Designing a minibinder against a Photosystem I iron-sulfur center protein

The target is a protein from Bacillota annotated as a Photosystem I iron-sulfur center, and the sequence used may be just one domain of it. The site combines helical surface with neighbouring loops and a short stretch of strand.

Target: MMAYEQKNNQPYTVRVYEQGCKECGYCIKVCPRNVFVQANYFNDKGYRPVQVKFPEKCIGCRRCFFACPDFSIDVKQGGKDSL

Starting binder, 81 residues in four helices: SRAVRVIRKLAKAVEKGDEDAVKDAMRDFVDIIDENELDEYKEVAVEAFDKVKKLLRKDPKAAGKIKAEAYKLVADAIENQ

In silico complex, binder last:
Amino acid sequence: MMAYEQKNNQPYTVRVYEQGCKECGYCIKVCPRNVFVQANYFNDKGYRPVQVKFPEKCIGCRRCFFACPDFSIDVKQGGKDSL
Amino acid sequence: SRAVRVIRKLAKAVEKGDEDAVKDAMRDFVDIIDENELDEYKEVAVEAFDKVKKLLRKDPKAAGKIKAEAYKLVADAIENQ
């Protein structure tokens, strides 16, 4: 683990739009910090969405954001990406 | 570059609405991500994909076109660096 992912000491906020998730698993595959898990419940469309289980482990790489084919993940740092 | 070719393949698949082609292209794209090949272009990709996220919330019926345009924009930006 490289220390530079903590160098600015600013927390990251990770959000999942659960109703847009189709449980493809790509975010889980690409996350180097194992931030996500699959839920044990279903969204309104019948998929088990991903949940943010370990938000404190996020290093802000945004791989999950890039890998989501349904564009249902957001990563923010101190509110800079709020919209 | 390989990242550009992979992303353009994904854009074409999404634009055509060919679900099998999208799955194939997404596997390659996820590999590009998993192999750190987007790290150099992270800020460009964030800007482009954030626009997609916002537009999809407003117009879900145009999802394929919105996604394809965003992937093309990212590929163009990488190629022009």

On the target, the site included the aromatics Y26, F65, F66 and F71, the basic K29, R62 and R63, and the acidic D70 and D74. Nothing here was measured: the structures were computed, and each change in binding reflects how a structure prediction model rated that variant's interface. Each trial edited the baseline, meaning the best design so far.

1. The first edits were K42L, D50K and K67A. In the binder's third helix, K42 hydrogen-bonded to the target's G60 backbone and touched C61 and F66, while D50 lay near the like-charged target D74. Binder K67, in the fourth helix, bonded to the target's P69 backbone and rested on F71. Predicted affinity fell sharply. The model could not place the variant reliably, perhaps because two backbone bonds were removed at once.

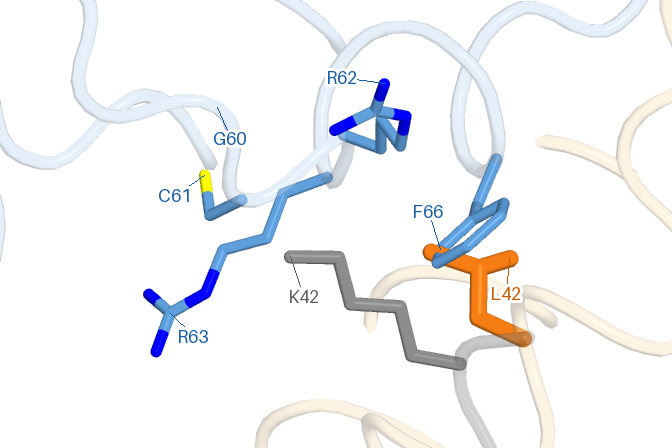
K42L overlaid on the earlier pose, with the old side chain gray, the new one orange, and target residues including G60, R62 and F66 blue. These views use one predicted model apiece and draw its polar contacts as dashes; the discussion ignores those that don't recur across predictions.

2. N36D changed a binder loop residue that hydrogen-bonded to target R63, and K42V replaced the lysine reaching target G60. The pair was predicted to diminish binding greatly. No dependable pose emerged, and although aspartate might seem to suit arginine, the two edits could not be judged separately.

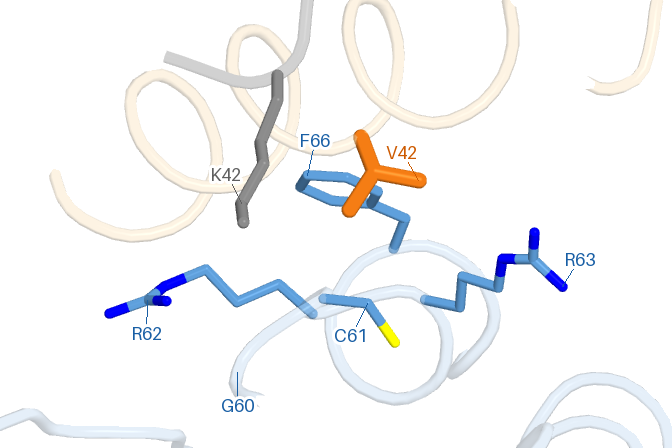
K42V overlaid on the earlier pose near target G60, R62 and F66.

3. I33M altered a second-helix residue nestled among target V30, R63, F66 and A67. This variant came out far behind in the prediction. Methionine gained a backbone hydrogen bond with target R63 but lost target V30, and neighbouring contacts shifted. Isoleucine's compact, branched shape probably fitted this spot better.

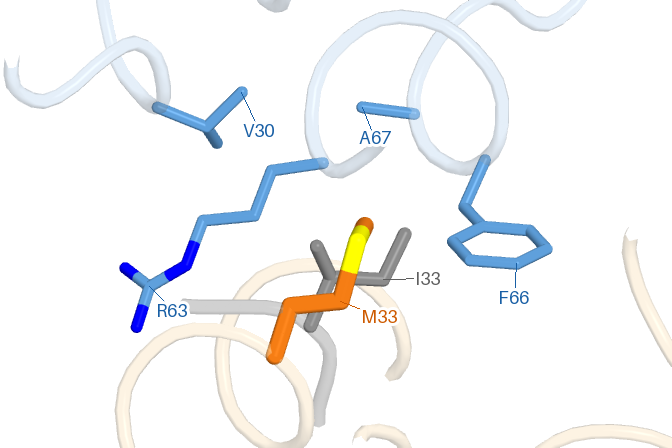
I33M among target V30, R63, F66 and A67.

4. Y71M replaced the fourth-helix tyrosine lying against target F71. The predicted effect was strongly negative, and the binder's placement became uncertain. Since this edit stood alone, the ring likely mattered, either as a partner for the target's ring or as support for the binder's fold.

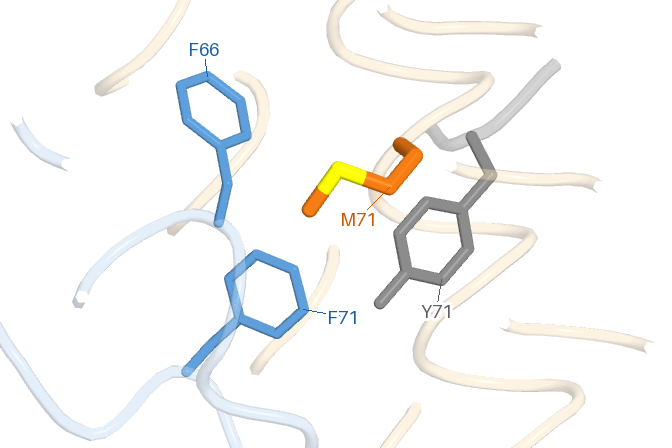
Y71M beside target F66 and F71.

5. Next came F29L, K53Y and L56K. Binder F29 grazed target F66, binder K53 formed a salt bridge with target D74, and binder L56 covered target F71. Together they were predicted to impair binding severely. There was no trustworthy pose, but removing a charge pair and putting lysine against a hydrophobic ring were both plausible costs.

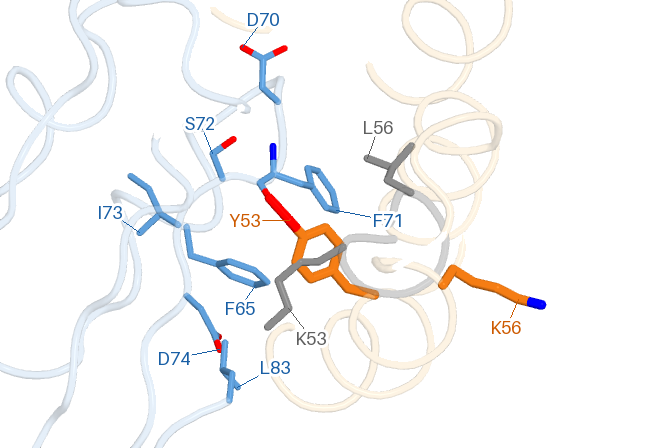
K53Y and L56K near target F65, F71 and D74.

6. K42D was paired with V46A, changing the lysine bonded to target G60 and a third-helix valine touching target R62 and F66. Predicted affinity dropped. Aspartate made a salt bridge with target R62, while alanine touched only target F65. The new charge pair apparently did not cover the losses.

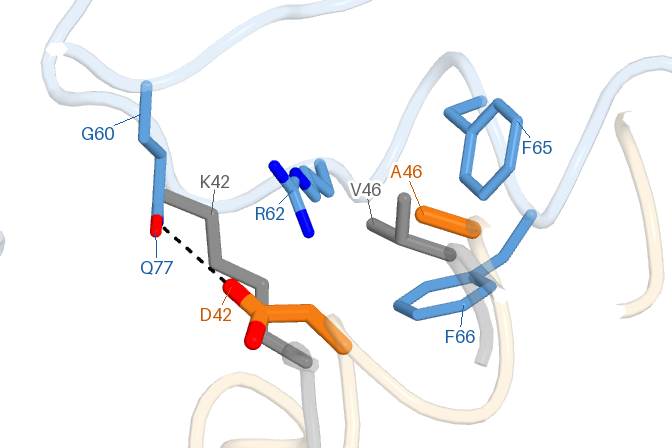
K42D and V46A near target R62, F65 and F66, with the old binder overlaid on the new pose.

7. K23H changed a second-helix lysine that skimmed target Y26, and K42L again replaced the partner of target G60. The variant came out behind in the prediction. Histidine hydrogen-bonded to target Y26, but leucine only brushed target C61, and binder K67 lost its bond to target P69. Those missing backbone bonds may have outweighed the gain.

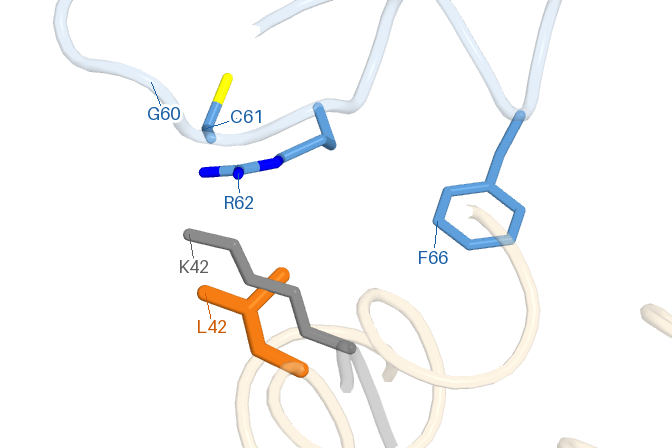
K42L near target G60, C61, R62 and F66.

8. F29Y and D34M both lay in the second helix, where phenylalanine had little contact with target F66 and aspartate paired with target K29. They were predicted to boost binding, and both entered the baseline. Tyrosine packed against target F66 and hydrogen-bonded to its backbone, methionine settled on target V30, and binder K67 gained a salt bridge with target D70. Either edit could have helped, but the bridge to target K29 was evidently dispensable.

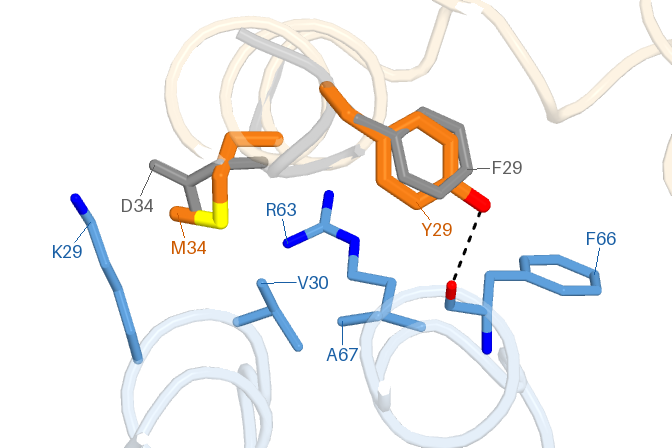
D34M and F29Y near target K29, V30 and F66.

9. M26H replaced a second-helix methionine resting on target Y26 and P69. Predicted affinity rose, and the edit was carried forward. Histidine kept both contacts and added a hydrogen bond to the backbone of target A67. A ring able to pack and donate a bond seemed to suit this spot better than a nonpolar chain.

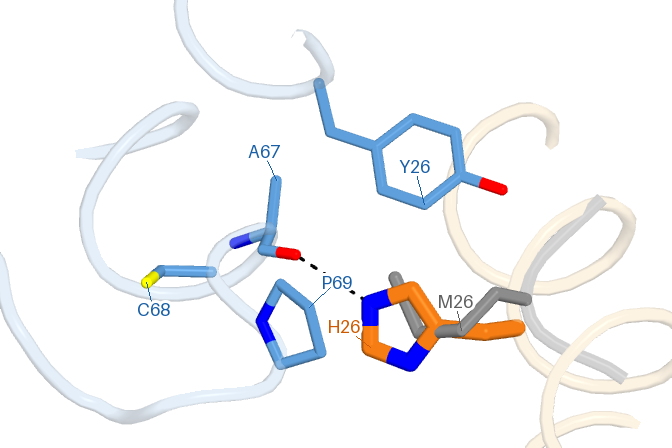
M26H beside target Y26, A67 and P69.

10. This trial combined I33Y, M34W and F49L. Binder I33 touched target R63, F66 and A67, binder M34 touched target K29 and V30, and binder F49, in the third helix, met target F65, F66 and F71. The prediction put it far behind. Leucine kept all three aromatic partners, but tyrosine retained only target F66 and tryptophan only target V30. The larger rings may have fitted poorly.

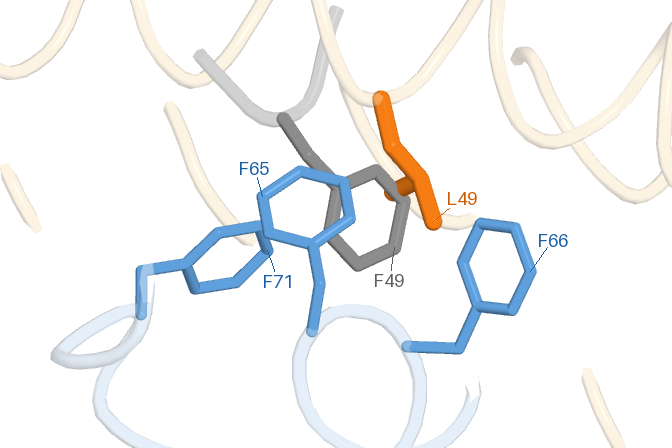
F49L against target F65, F66 and F71.

11. Y29H, M34R and F49Y changed the residues facing, respectively, the target's F66, its K29 and V30, and its three phenylalanines. The predicted effect was large and negative. Histidine kept the backbone bond but stopped packing on target F66, and the other two kept their partners. Arginine beside a lysine, or a hydroxyl among hydrophobic rings, might have been costly.

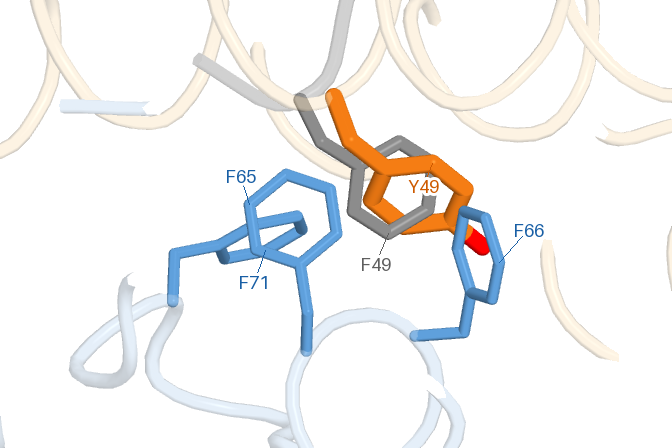
F49Y against target F65, F66 and F71.

12. V30A, F49V and K67G shortened three side chains. Binder V30 had touched target Y26 and K29, binder F49 the phenylalanine cluster, and binder K67 target P69, D70 and F71. Predicted affinity fell steeply. Alanine lost target K29, valine lost target F66, and glycine kept only a faint touch on target F71. Too much interface was probably stripped away.

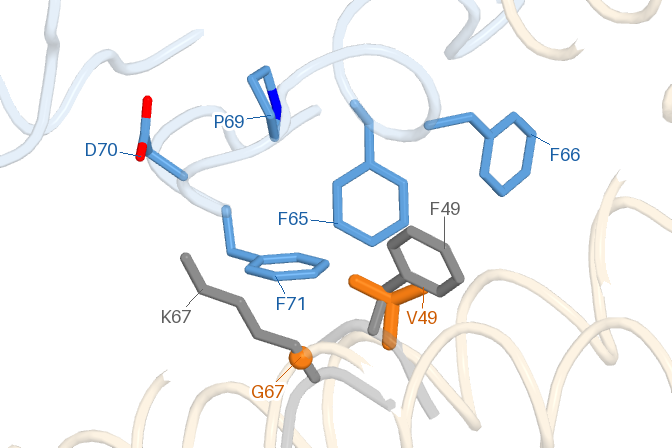
F49V and K67G near target F66, P69, D70 and F71.

13. L38Y and V52Y replaced a loop leucine on target F66 and a third-helix valine on target F71. This was predicted to diminish binding. Binder Y38 still touched target F66, but binder Y52 found no lasting partner, suggesting that the latter position was poorly placed for a bulky ring.

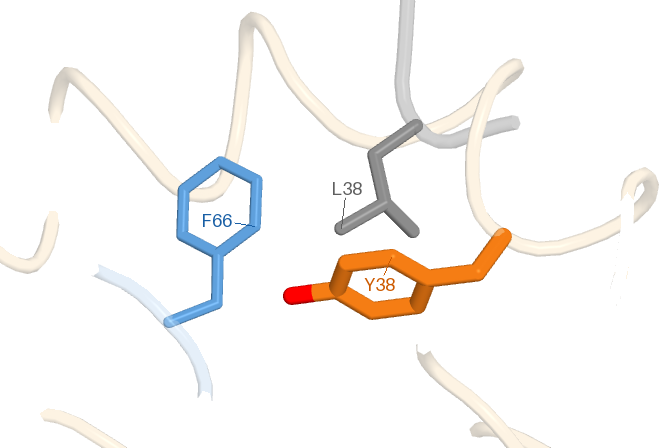
L38Y beside target F66, with the old binder overlaid on the new pose.

14. H26M reverted the histidine bonded to target A67, while Y41F changed a loop residue with no steady target contact. The pair was predicted to impair binding greatly. Methionine touched target Y26 and A67 but lost the hydrogen bond and target P69. That agreed with trial 9, though Y41F, still out of contact, may have contributed indirectly.

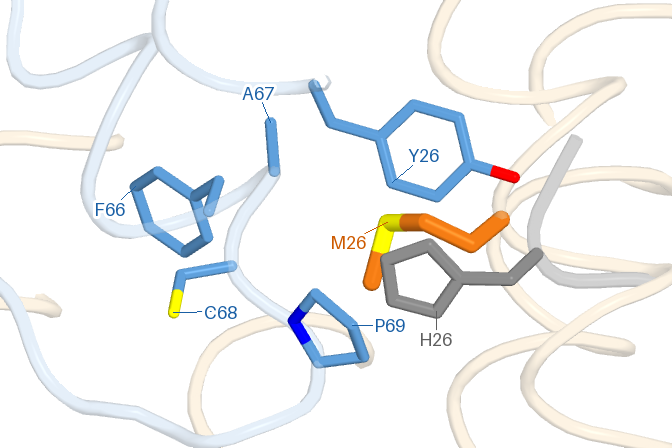
H26M beside target Y26, A67 and P69.

15. K42E replaced a lysine that by now only brushed target F66. Predicted affinity was essentially unchanged, so the baseline stayed. Glutamate formed a salt bridge with target R62 and packed on target F66. Matching the charge apparently brought little, perhaps because water competes well for exposed charges.

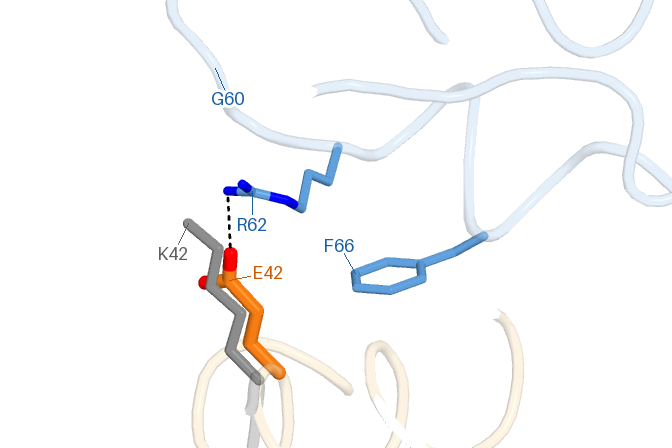
K42E near target G60, R62 and F66.

16. E19D, K42Y and V52A changed a second-helix glutamate away from the target, the lysine skimming target F66, and the valine on target F71. They came out ahead in the prediction, and all three joined the baseline. Tyrosine hydrogen-bonded to target R62 and the G60 backbone while packing on target R62 and F66. Alanine still reached target F71, and aspartate made no steady contact. The tyrosine's mix of bonding and packing was a likely contributor, though it was never tested alone.

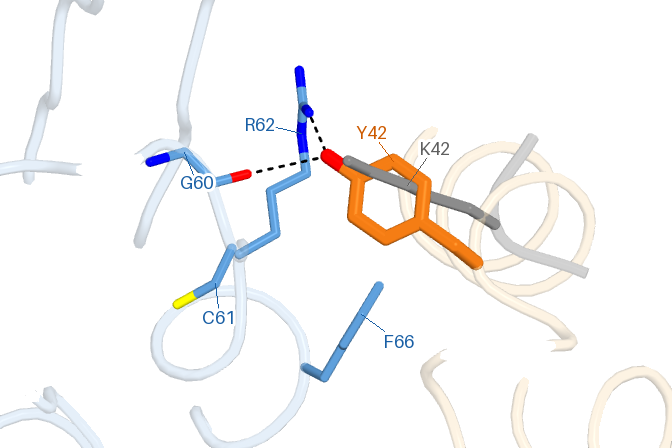
K42Y near target G60, R62 and F66.

17. V6I, V46T and D50Y altered a first-helix valine outside the interface, the valine on target R62 and F66, and the aspartate near target D74. The predicted effect was roughly neutral, and none was kept. Tyrosine removed the like-charge pairing and reached target F65, but threonine lost target F66 and binder K53 lost its salt bridge. Gains and losses may have cancelled.

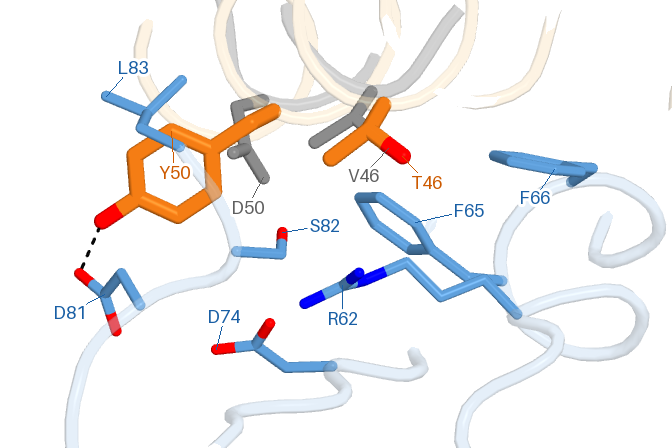
V46T and D50Y near target R62, F65, F66 and D74.

18. R27E, A52Q and A70M changed a second-helix arginine grazing target Y26, the alanine on target F71, and a fourth-helix alanine with no steady partner. Predicted affinity fell. Glutamate packed on target Y26 and methionine reached target F71, but glutamine lost that ring. Binder Y42 also lost its bond to target G60, and binder V46 its contact with target F66, which may explain the decline.

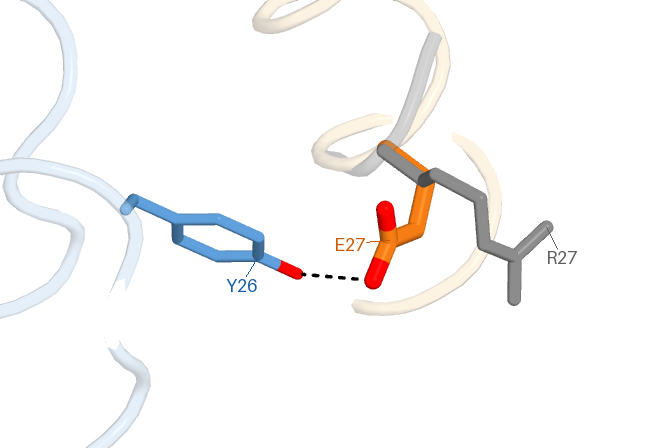
R27E beside target Y26.

The best design overall came from trial 16 and carried E19D, M26H, F29Y, D34M, K42Y and V52A. Its interface was modelled with confidence, and its predicted binding was far better than the starting design's.

Final binder: SRAVRVIRKLAKAVEKGDDDAVKDAHRDYVDIIMENELDEYYEVAVEAFDKAKKLLRKDPKAAGKIKAEAYKLVADAIENQ

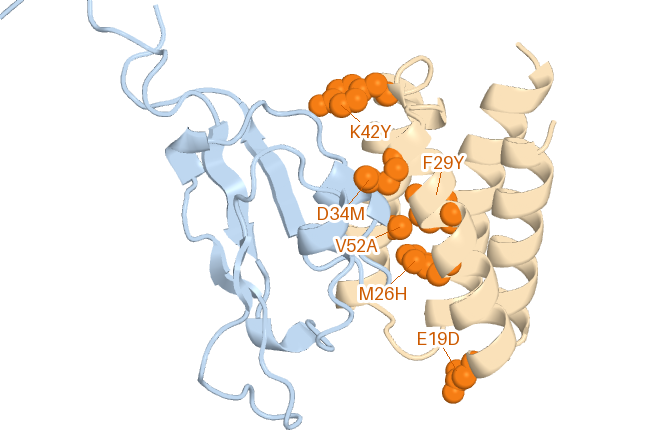
The final complex, with the target pale blue, the binder pale orange, and side chains that differ from the start as orange spheres.

For this target, the predictions favor hydrophobic cover over its F65, F66 and F71. Binder F49 spanned all three, with I33, L38, A45 and V46 around target F66, and A52, L56 and Y71 around target F71. Single edits supported keeping isoleucine at binder position 33 and tyrosine at 71. The case for phenylalanine at 49 and a small residue at 52 rested on combined edits.

They also favor rings that both pack and hydrogen-bond to the target's backbone: binder H26 to target A67, binder Y29 to target F66, and binder Y42 to target G60. Only the histidine was isolated. Binder N36, K53 and K67 supplied further polar contacts to target R63, D74 and P69, respectively, while binder V30 and M34 covered the target's Y26, K29 and V30.

The predictions argue against shrinking several interface residues together, putting long or bulky side chains at binder position 52, or using purely aliphatic ones at 42. A new salt bridge to target R62 was not enough by itself to raise predicted affinity.